# Antibody mutations against a Lar family protein

The target is a small restriction alleviation protein of the Lar family, or possibly one domain of it. The site addressed here combines a stretch of strand with loops that present hydrophobic side chains.

Target sequence: MSDLKPCPFCGGEPELISSKPSTANHNKGAVHFGVACFELKCPIMPYPKLWQVNETDAVNAWNKRKEQE

Starting antibody Fv: VH: QVQLVQSGGEVKKPGASVKVSCKASGYSISLAPISWVRQAPGQGLEWMGWITADEQVMKYAQKVQGRVSMTIDTHTSTANMELRSLRSDDTAVYYCAKAPGNPYGRRYFFYMDVWGQGTTVTVSS VL: DVVMTQSPLSLPVTLGQPASISCRSSQSLLDYDGNNQLSWFQQRPGQSPRRLIYKASNLDSGVPDRFSGSGSGTDFTLKISRVEAEDVGVYYCMQGVQSPPTFGGGTKVEIK

In silico complex, binder last:
């Protein structure tokens, strides 16, 4: 939410989103969280592959940036 | 023919909950996200959130965050929206609308190309 | 959020005459591919919204060709070349370039 870094590809504001996987897998019933870019100016619009168990972890995963140089 | 058919209108008291259903036909509900949009009497359109069938991914509008739950049941081809802790300013017509499916992907999530007929929810003491 | 401003709020029109509705956005609606992510909806009295136009100028299937959309960036126009009785209703623009999608306030078209 307010703590999300801008999308690294377009600089736009990303979205915190949630998922409630089907009852067929071990995550059934539990809400998980991820961050995605829904900015259509973005050439990439990155989307979570792996979902996190809470919002804080999703924000931290999105904000993690590989150290340059 | 692609259609979204919604459940009938409801009258509720403040503090209650309402569940509005939206049945899809003429396409696979699993192919495209469903948005919910509401319209207070004499007012404009207000987006409430979207949900996908695949993995039931969802985003709710800030104003209703914490009070709303959305689901899609692919077996019955039905989307459901539940709004809890109703207040008088929740009185509105509630619409479901679909986006186009693949191949448009997430770039067209907000294309509301087919709309349900609307469900009137009245919240009065 | 992207603010969508429509004008006029009310548009009385003589049957058979043209009508023009303006929609302005607080930021550009051009996407990465150069498409304007602006849609127009018609809501007839007592009915749900119906999409008329997507990508600013593309008519939806089954929409009469008397409707047209134009504009780019932040300024958009919906035109009805010759208003018919069935065109009475409220017209909304909507941006879909970024989340959350946002609607204009609406323009009520009436026959005078």
């Amino acid at each position: 939410m307010s703590d999300l870094k801008p999308c690294p590809f377009c600089g736009g504001e990303p979205e915190l989103i949630s998922s409630k996987p089907s009852t067929a897998n071990h995550n059934k019933g539990a809400v998980h969280f991820g961050v995605a870019c829904f900015e259509l100016k973005c050439p990439i619009m990155p989307y979570p592959k792996l979902w996190q168990v809470n919002e804080t972890d999703a924000v931290n995963a999105w904000n993690k940036r590989k150290e340059q140089e | 023919q692609v259609q979204l058919v919604q459940s009938g209108g409801e009258v509720k008291k403040p503090g209650a909950s309402v569940k509005v259903s939206c049945k899809a036909s003429g396409y696979s509900i699993s192919l495209a996200p469903i948005s919910w949009v509401r319209q207070a009497p004499g007012q404009g359109l207000e987006w409430m959130g979207w949900i996908t069938a695949d993995e039931q991914v969802m985003k709710y509008a800030q104003k209703v965050q914490g009070r709303v739950s959305m689901t899609i049941d692919t077996h019955t081809s039905t989307a459901n929206m539940e709004l809890r802790s109703l207040r008088s300013d929740d009185t509105a017509v509630y619409y479901c609308a679909k986006a186009p499916g693949n191949p448009y992907g997430r770039r067209y999530f907000f294309y509301m190309d087919v709309w349900g007929q609307g469900t009137t929810v009245t919240v009065s003491s | 959020d992207v603010v969508m401003t429509q004008s006029p709020l009310s548009l009385p029109v003589t049957l058979g005459q043209p009508a023009s509705i303006s929609c302005r956005s607080s930021q550009s609606l051009l996407d990465y591919d150069g498409n304007n992510q602006l849609s127009w909806f018609q809501q007839r009295p007592g009915q749900s919204p119906r999409r008329l136009i997507y990508k600013a100028s593309n008519l939806d299937s089954g929409v009469p060709d008397r409707f047209s959309g134009s504009g780019s960036g932040t300024d958009f126009t919906l035109k009805i070349s010759r208003v018919e009785a069935e065109d009475v209703g409220v017209y909304y623009c909507m941006q879909g370039v970024q989340s959350p999608p946002t609607f204009g306030g609406g323009t009520k078209v009436e026959i005078k």

On the target, the strand supplies E15 and I17, and the loops supply F38, L40, P43, M45, Y47 and W51. Numbering runs sequentially along each chain, without an antibody scheme. Every structure is predicted, and every statement about binding derives from those predictions, with nothing measured. Each mutant is made from and compared with the incumbent, the best design so far.

## Heavy-chain Y104K; light-chain D60E, S99Y

Light-chain S99 hydrogen-bonds to target E15, while the other two residues have no stable target partner. The mutant is predicted to bind more weakly and is discarded. It cannot be placed reliably on the target, so losing the serine's bond is only one possible cause.

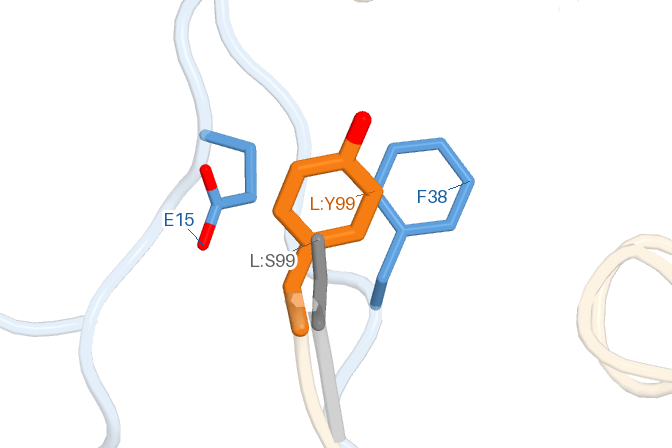
Light-chain S99Y beside target E15 and F38, with the old side chain gray, the new one orange and target residues blue. The close-ups each come from a single predicted structure, whose polar contacts are dashed; the description keeps to bonds found in a majority of the models.

## Heavy-chain I34V

This mutation trims a methyl group from a CDR-H1 residue with no lasting target contact. Predicted binding weakens, and isoleucine stays. The modelled complex is uncertain, and contacts offer no explanation, though isoleucine may help support the antibody's loops.

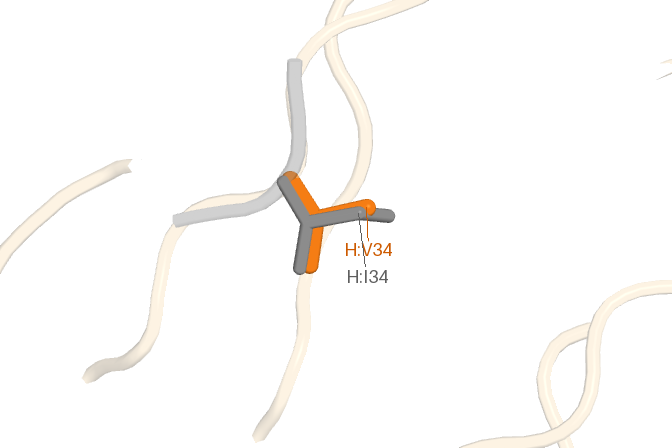
Heavy-chain I34V, with no target residue near enough to show.

## Heavy-chain V57E; light-chain Y32P, P100S

Heavy-chain V57 rests against target I17 and W51. Light-chain Y32 covers target K41, C42 and P43 and shares a backbone hydrogen bond with target L40, while light-chain P100 grazes target E15.

The mutant is predicted to bind much more weakly and is dropped. No dependable arrangement emerges. Plausibly, glutamate brings charge into a hydrophobic patch, or proline, which lacks an amide hydrogen, disrupts the backbone pairing.

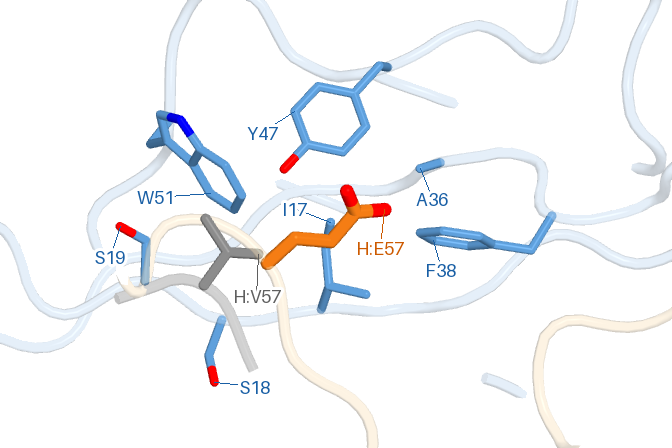
Heavy-chain V57E overlaid on the incumbent's pose, near target I17, Y47 and W51.

## Light-chain S99Y

Here the serine bonded to target E15 becomes tyrosine with no accompanying mutation. Binding is predicted to be weaker, so the starting design remains the incumbent. The new contacts are uncertain, but the ring may be too large to replace serine in these surroundings.

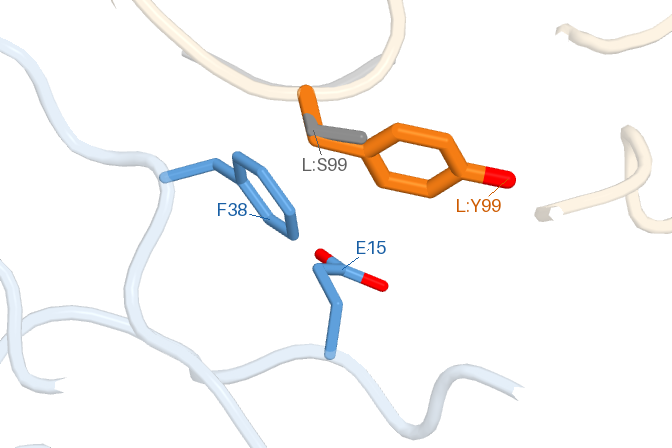
Light-chain S99Y with target E15 and F38.

## Light-chain Y32H

Histidine replaces the tyrosine lying across target K41, C42 and P43. This alone makes predicted binding much weaker, and tyrosine is retained. Without a trustworthy placement, one can only infer that the smaller, more polar ring covers this loop less well.

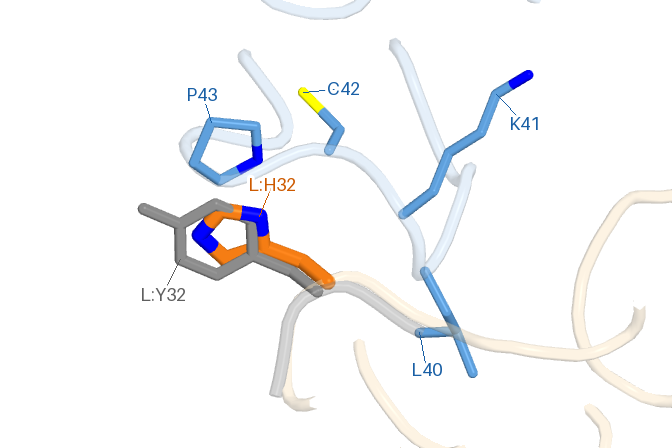
Light-chain Y32H beside target L40, K41, C42 and P43.

## Heavy-chain E55D, F110H; light-chain Q37E, S99Y

Heavy-chain E55 makes backbone hydrogen bonds with target S19 and K20, and heavy-chain F110 has no regular contact. Light-chain Q37 touches target L40, and light-chain S99 bonds to target E15. The mutant is predicted to bind more tightly and becomes the incumbent.

The antibody shifts. Heavy-chain D55 keeps the backbone bonds and adds a hydrogen bond to target Y47. Light-chain E37 leaves target L40, which now meets heavy-chain H110, and light-chain Y99 lies against target F38 and L40. Heavy-chain Q56, M58 and K59 lose bonds to the target backbone, though the lysine gains contact with target F38.

The tyrosine that was unfavorable alone thus finds hydrophobic partners, perhaps because the other mutations permit the shift. No single mutation can take the credit.

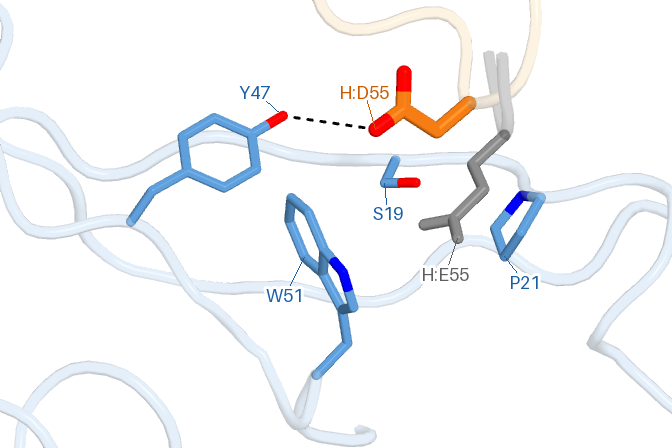
Heavy-chain E55D among target S19, P21, Y47 and W51.

## Heavy-chain R106N, R107Y; light-chain L30F, Y99H

Both heavy-chain arginines touch target M45 and hydrogen-bond to the target backbone, and R106 also meets target Y47. Light-chain L30 brushes target K41, and light-chain Y99 covers target F38 and L40.

Predicted binding is much weaker, leaving the incumbent in place. The mutant's position is unresolved, and disturbing several contacts with one target loop is a likely cause.

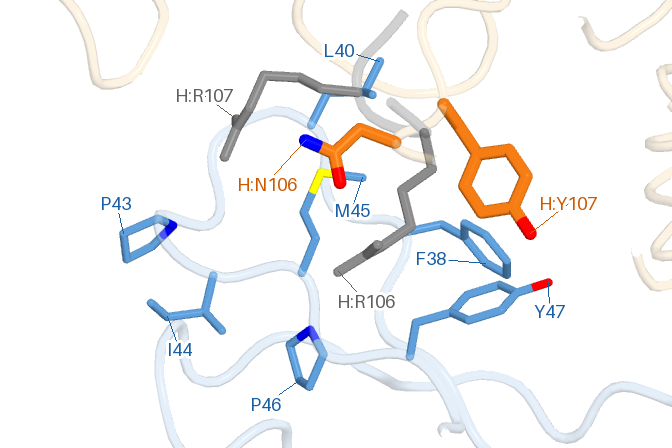
Heavy-chain R107Y and R106N overlaid on the incumbent's pose, near target L40, M45 and Y47.

## Heavy-chain R106P

This CDR-H3 arginine lies against target M45 and Y47 and bonds to the methionine's backbone. The proline mutant is predicted to bind more tightly and is carried forward.

Proline gives up the hydrogen bond but nestles against target F38, M45 and Y47. Heavy-chain D55 and F109 gain contacts with target W51 and Y47 respectively, and heavy-chain R107 adds a bond to the backbone of target P43. A compact nonpolar ring probably suits this patch, and it may also stiffen the loop.

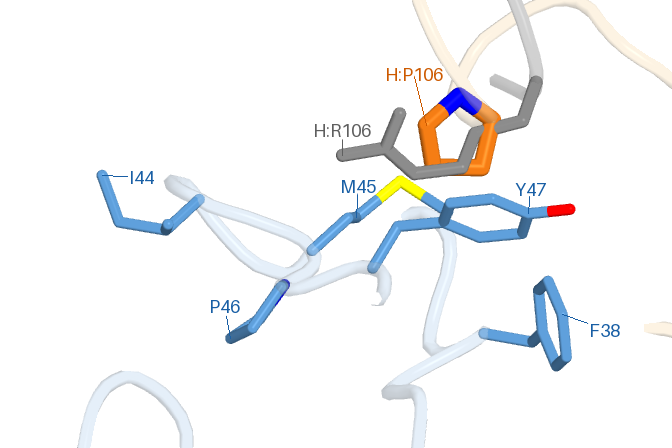
Heavy-chain R106P beside target F38, M45 and Y47.

## Heavy-chain P106T; light-chain S28T, Y32E, V97Y

Heavy-chain P106 occupies the patch just described. Light-chain S28 and V97 contact target K41, through a backbone hydrogen bond and packing respectively, and light-chain Y32 now rests on target P43.

The mutant is predicted to bind much more weakly and is set aside. Its contacts cannot be assigned with confidence, but placing polar threonine and charged glutamate at nonpolar contacts may be costly.

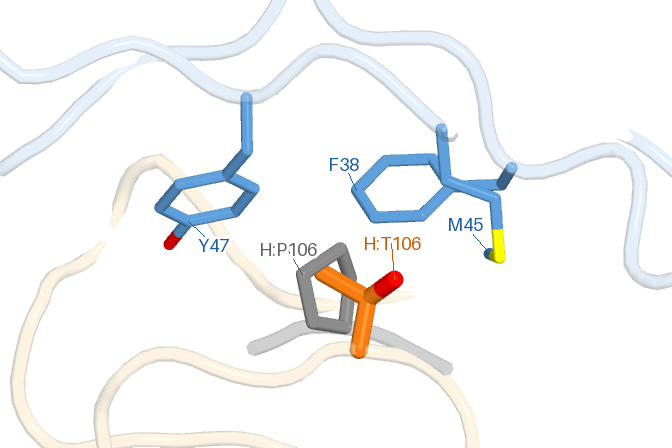
Heavy-chain P106T overlaid on the incumbent's pose, with target F38, M45 and Y47.

## Light-chain Y32F

This mutation removes the hydroxyl from the tyrosine on target P43. Predicted binding is about the same, and the incumbent keeps tyrosine. Phenylalanine makes the same contact. Together with the earlier histidine result, this suggests that a largely nonpolar aromatic ring matters more than the hydroxyl.

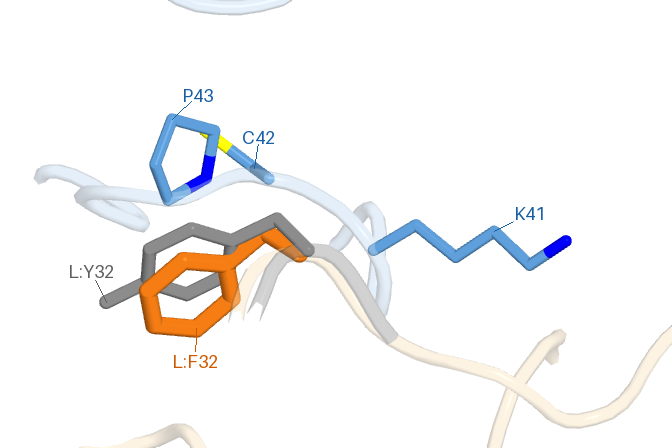
Light-chain Y32F beside target K41, C42 and P43.

## Heavy-chain R107S, F109R; light-chain Y32V, V97L

Heavy-chain R107 bonds to the backbone of target L40, C42 and P43 and lies along M45, while heavy-chain F109 meets target Y47. Light-chain Y32 and V97 touch target P43 and K41 respectively.

Much weaker binding is predicted, and the incumbent stands. The new geometry is unclear, but serine is probably too short to reproduce the arginine's bonds, and two aromatic rings disappear as well.

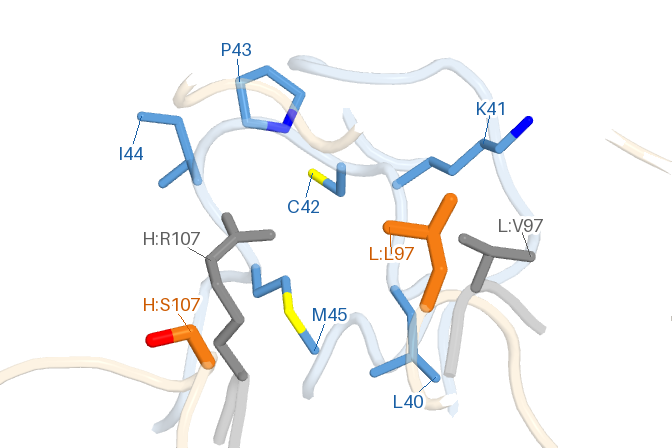
Heavy-chain R107S and light-chain V97L overlaid on the incumbent's pose, along the target loop from L40 to M45.

## Heavy-chain P33V, D54E, Y104K

Of these residues, only heavy-chain D54 consistently engages the target, pairing backbones with target S22. Tighter binding is predicted, and all three mutations enter the incumbent.

Heavy-chain E54 only skims target S22, the new valine and lysine make no persistent contact, and heavy-chain D55 loses its bond to target Y47. The contacts do not explain the gain.

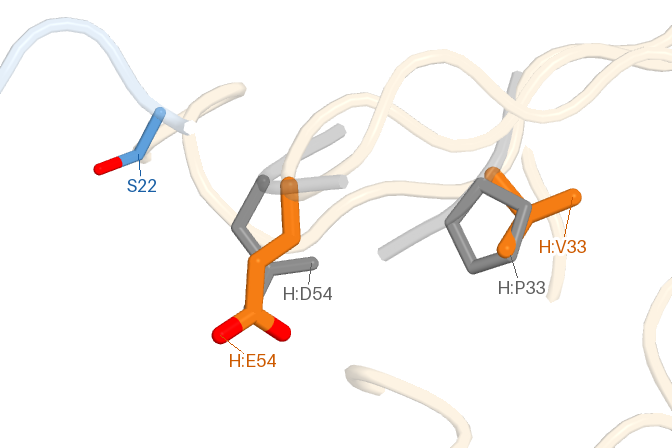
Heavy-chain D54E and P33V with target S22.

## Heavy-chain A32L; light-chain Y32F, N35D

Light-chain Y32 sits on target P43, while the other two residues lack a regular target partner. Predicted binding is essentially unchanged, so the mutations are not kept. Phenylalanine again preserves the contact, and the new leucine and aspartate stay unengaged, which may be why they are tolerated.

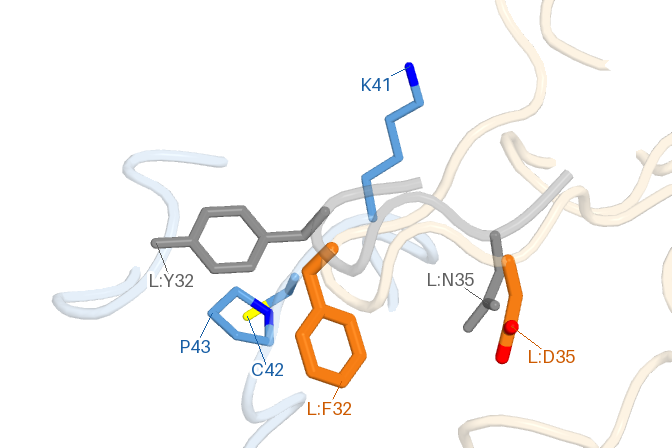
Light-chain Y32F and N35D with target K41, C42 and P43.

## Heavy-chain V57P, R107Q; light-chain Y32R, Y99F

Heavy-chain V57 touches target I17 and W51, and heavy-chain R107 bonds to the backbone of target C42 and P43. Light-chain Y32 covers target P43, and light-chain Y99 covers target F38 and L40.

This mutant is predicted to bind much more weakly and is discarded. With no reliable complex, the cause is open: proline might distort CDR-H2, glutamine might fall short of the target backbone, or arginine might substitute poorly for an aromatic ring.

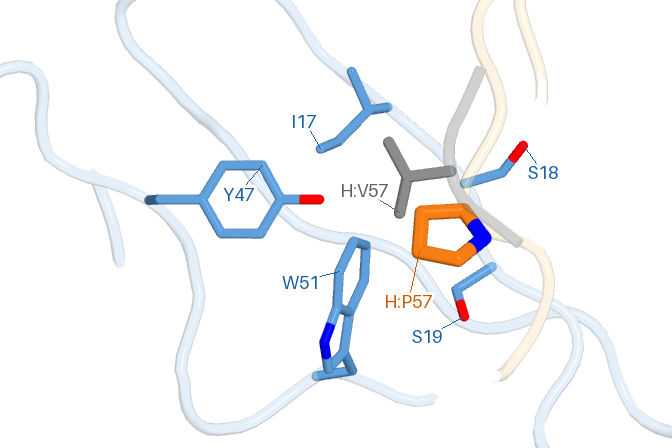
Heavy-chain V57P near target I17, Y47 and W51.

## Heavy-chain K59R; light-chain Y32Q, G96L

Heavy-chain K59 forms a salt bridge with target E15 and touches F38. Light-chain Y32 rests on target P43, and light-chain G96 grazes target L40. Predicted binding weakens greatly, and the incumbent remains.

All three replacements keep their predecessors' partners, so the contacts alone do not account for the loss. Polar glutamine may cover target P43 less effectively than tyrosine does.

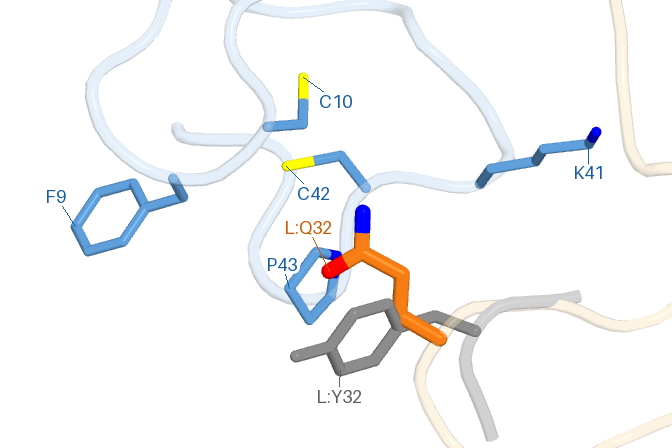
Light-chain Y32Q near target F9, C10, K41, C42 and P43.

## Heavy-chain K59F, P106A, R107F; light-chain Y32L

Heavy-chain K59 pairs with target E15, heavy-chain P106 sits against target F38, M45 and Y47, and heavy-chain R107 bonds to the target backbone. Light-chain Y32 meets target P43. The mutant is predicted to bind much more weakly and is dropped.

The antibody moves, and heavy-chain F107 takes over the patch that A106 vacates. Heavy-chain F59 touches target E15 and I17, while light-chain L32 engages target L40 through P43. These new contacts apparently cannot repay the lost salt bridge, arginine bonds and earlier packing.

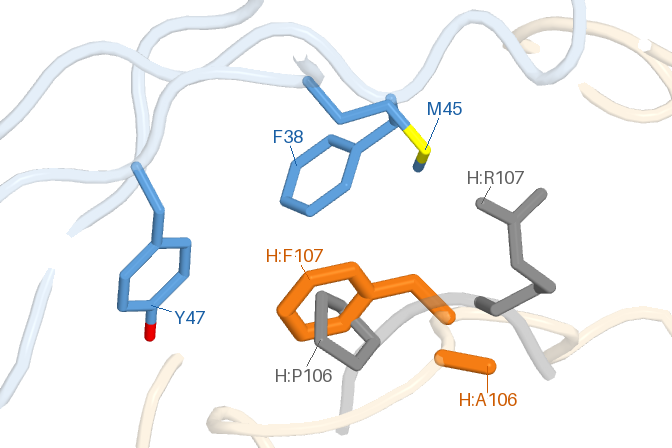
Heavy-chain R107F and P106A near target F38, M45 and Y47, with the incumbent overlaid on the mutant's pose.

## Heavy-chain D55E, G105H; light-chain Q98K, Y99S

Heavy-chain D55 bonds to target S19 and K20 and touches W51, while heavy-chain G105 has no lasting contact. Light-chain Q98 brushes target L40, and light-chain Y99 covers target F38 and L40. Binding is predicted to be weaker, so none of these mutations is kept.

In a shifted pose, heavy-chain E55 hydrogen-bonds to target W51, and heavy-chain H105 to the backbone of target M45. Light-chain K98 meets target E39, and light-chain S99 pairs backbones with target F38. However, heavy-chain V57 and P106 lose target I17 and M45 respectively, suggesting that extra hydrogen bonds need not compensate for hydrophobic packing.

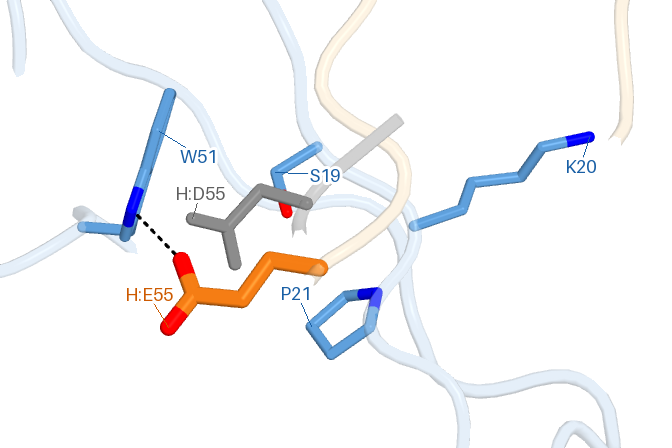
Heavy-chain D55E among target S19, K20, P21 and W51.

## Heavy-chain G105D

Aspartate replaces a glycine with no stable target partner. Predicted binding is about the same, and glycine stays. The aspartate is also unengaged. Heavy-chain K104 and F109 gain contacts with target Y47 and F38 respectively, perhaps offsetting the backbone bonds that heavy-chain R107 loses.

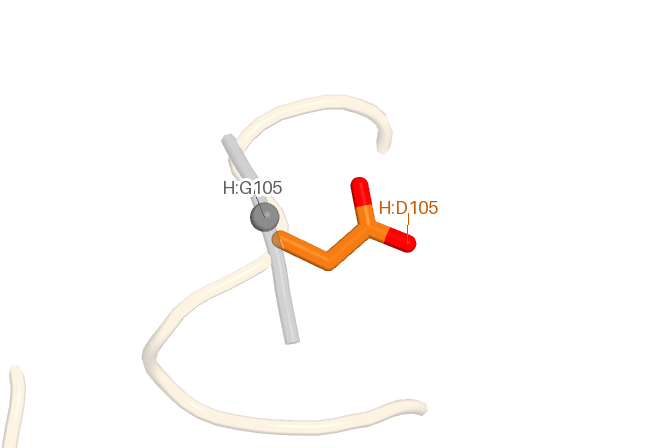
Heavy-chain G105D, with no target residue near enough to show.

## The final design and what the target wants

The best design carries heavy-chain P33V, D54E, E55D, Y104K, R106P and F110H with light-chain Q37E and S99Y. It is predicted to bind much more tightly than the start, with moderate confidence in the modelled interface.

Final antibody Fv: VH: QVQLVQSGGEVKKPGASVKVSCKASGYSISLAVISWVRQAPGQGLEWMGWITAEDQVMKYAQKVQGRVSMTIDTHTSTANMELRSLRSDDTAVYYCAKAPGNPKGPRYFHYMDVWGQGTTVTVSS VL: DVVMTQSPLSLPVTLGQPASISCRSSQSLLDYDGNNELSWFQQRPGQSPRRLIYKASNLDSGVPDRFSGSGSGTDFTLKISRVEAEDVGVYYCMQGVQYPPTFGGGTKVEIK

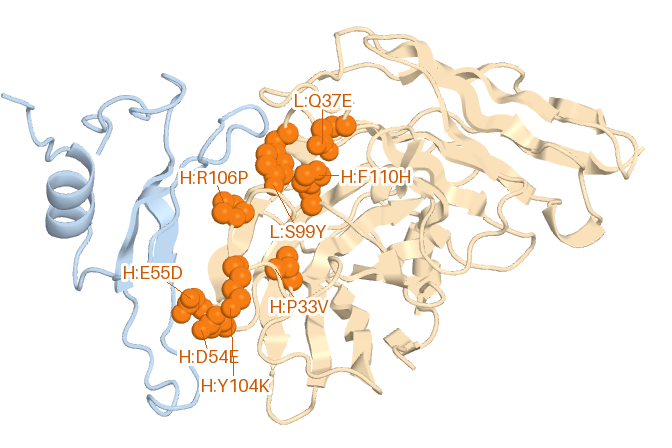
The whole final complex, with the target pale blue, the antibody pale orange and side chains that differ from the start as orange spheres.

The predictions favor covering the target's hydrophobic loop residues. Single mutations give the clearest evidence: proline at heavy-chain 106 against target F38, M45 and Y47, and tyrosine or phenylalanine at light-chain 32 against target P43. Tyrosine at light-chain 99 suits target F38 and L40, but is favored only with accompanying mutations.

Less directly, the predictions support nonpolar heavy-chain V57 against target I17 and W51, positively charged heavy-chain K59 beside target E15, and the long hydrogen-bond donor heavy-chain R107 near the backbone of target C42 and P43. Heavy-chain D55 pairs with target S19 and K20, while the heavy-chain rings W50, F109 and H110 cover target F38, Y47 and L40 respectively.

The predictions disfavor polar or nonaromatic replacements at light-chain 32, trimming heavy-chain I34, and replacing several of the main contact residues together, even when new contacts appear.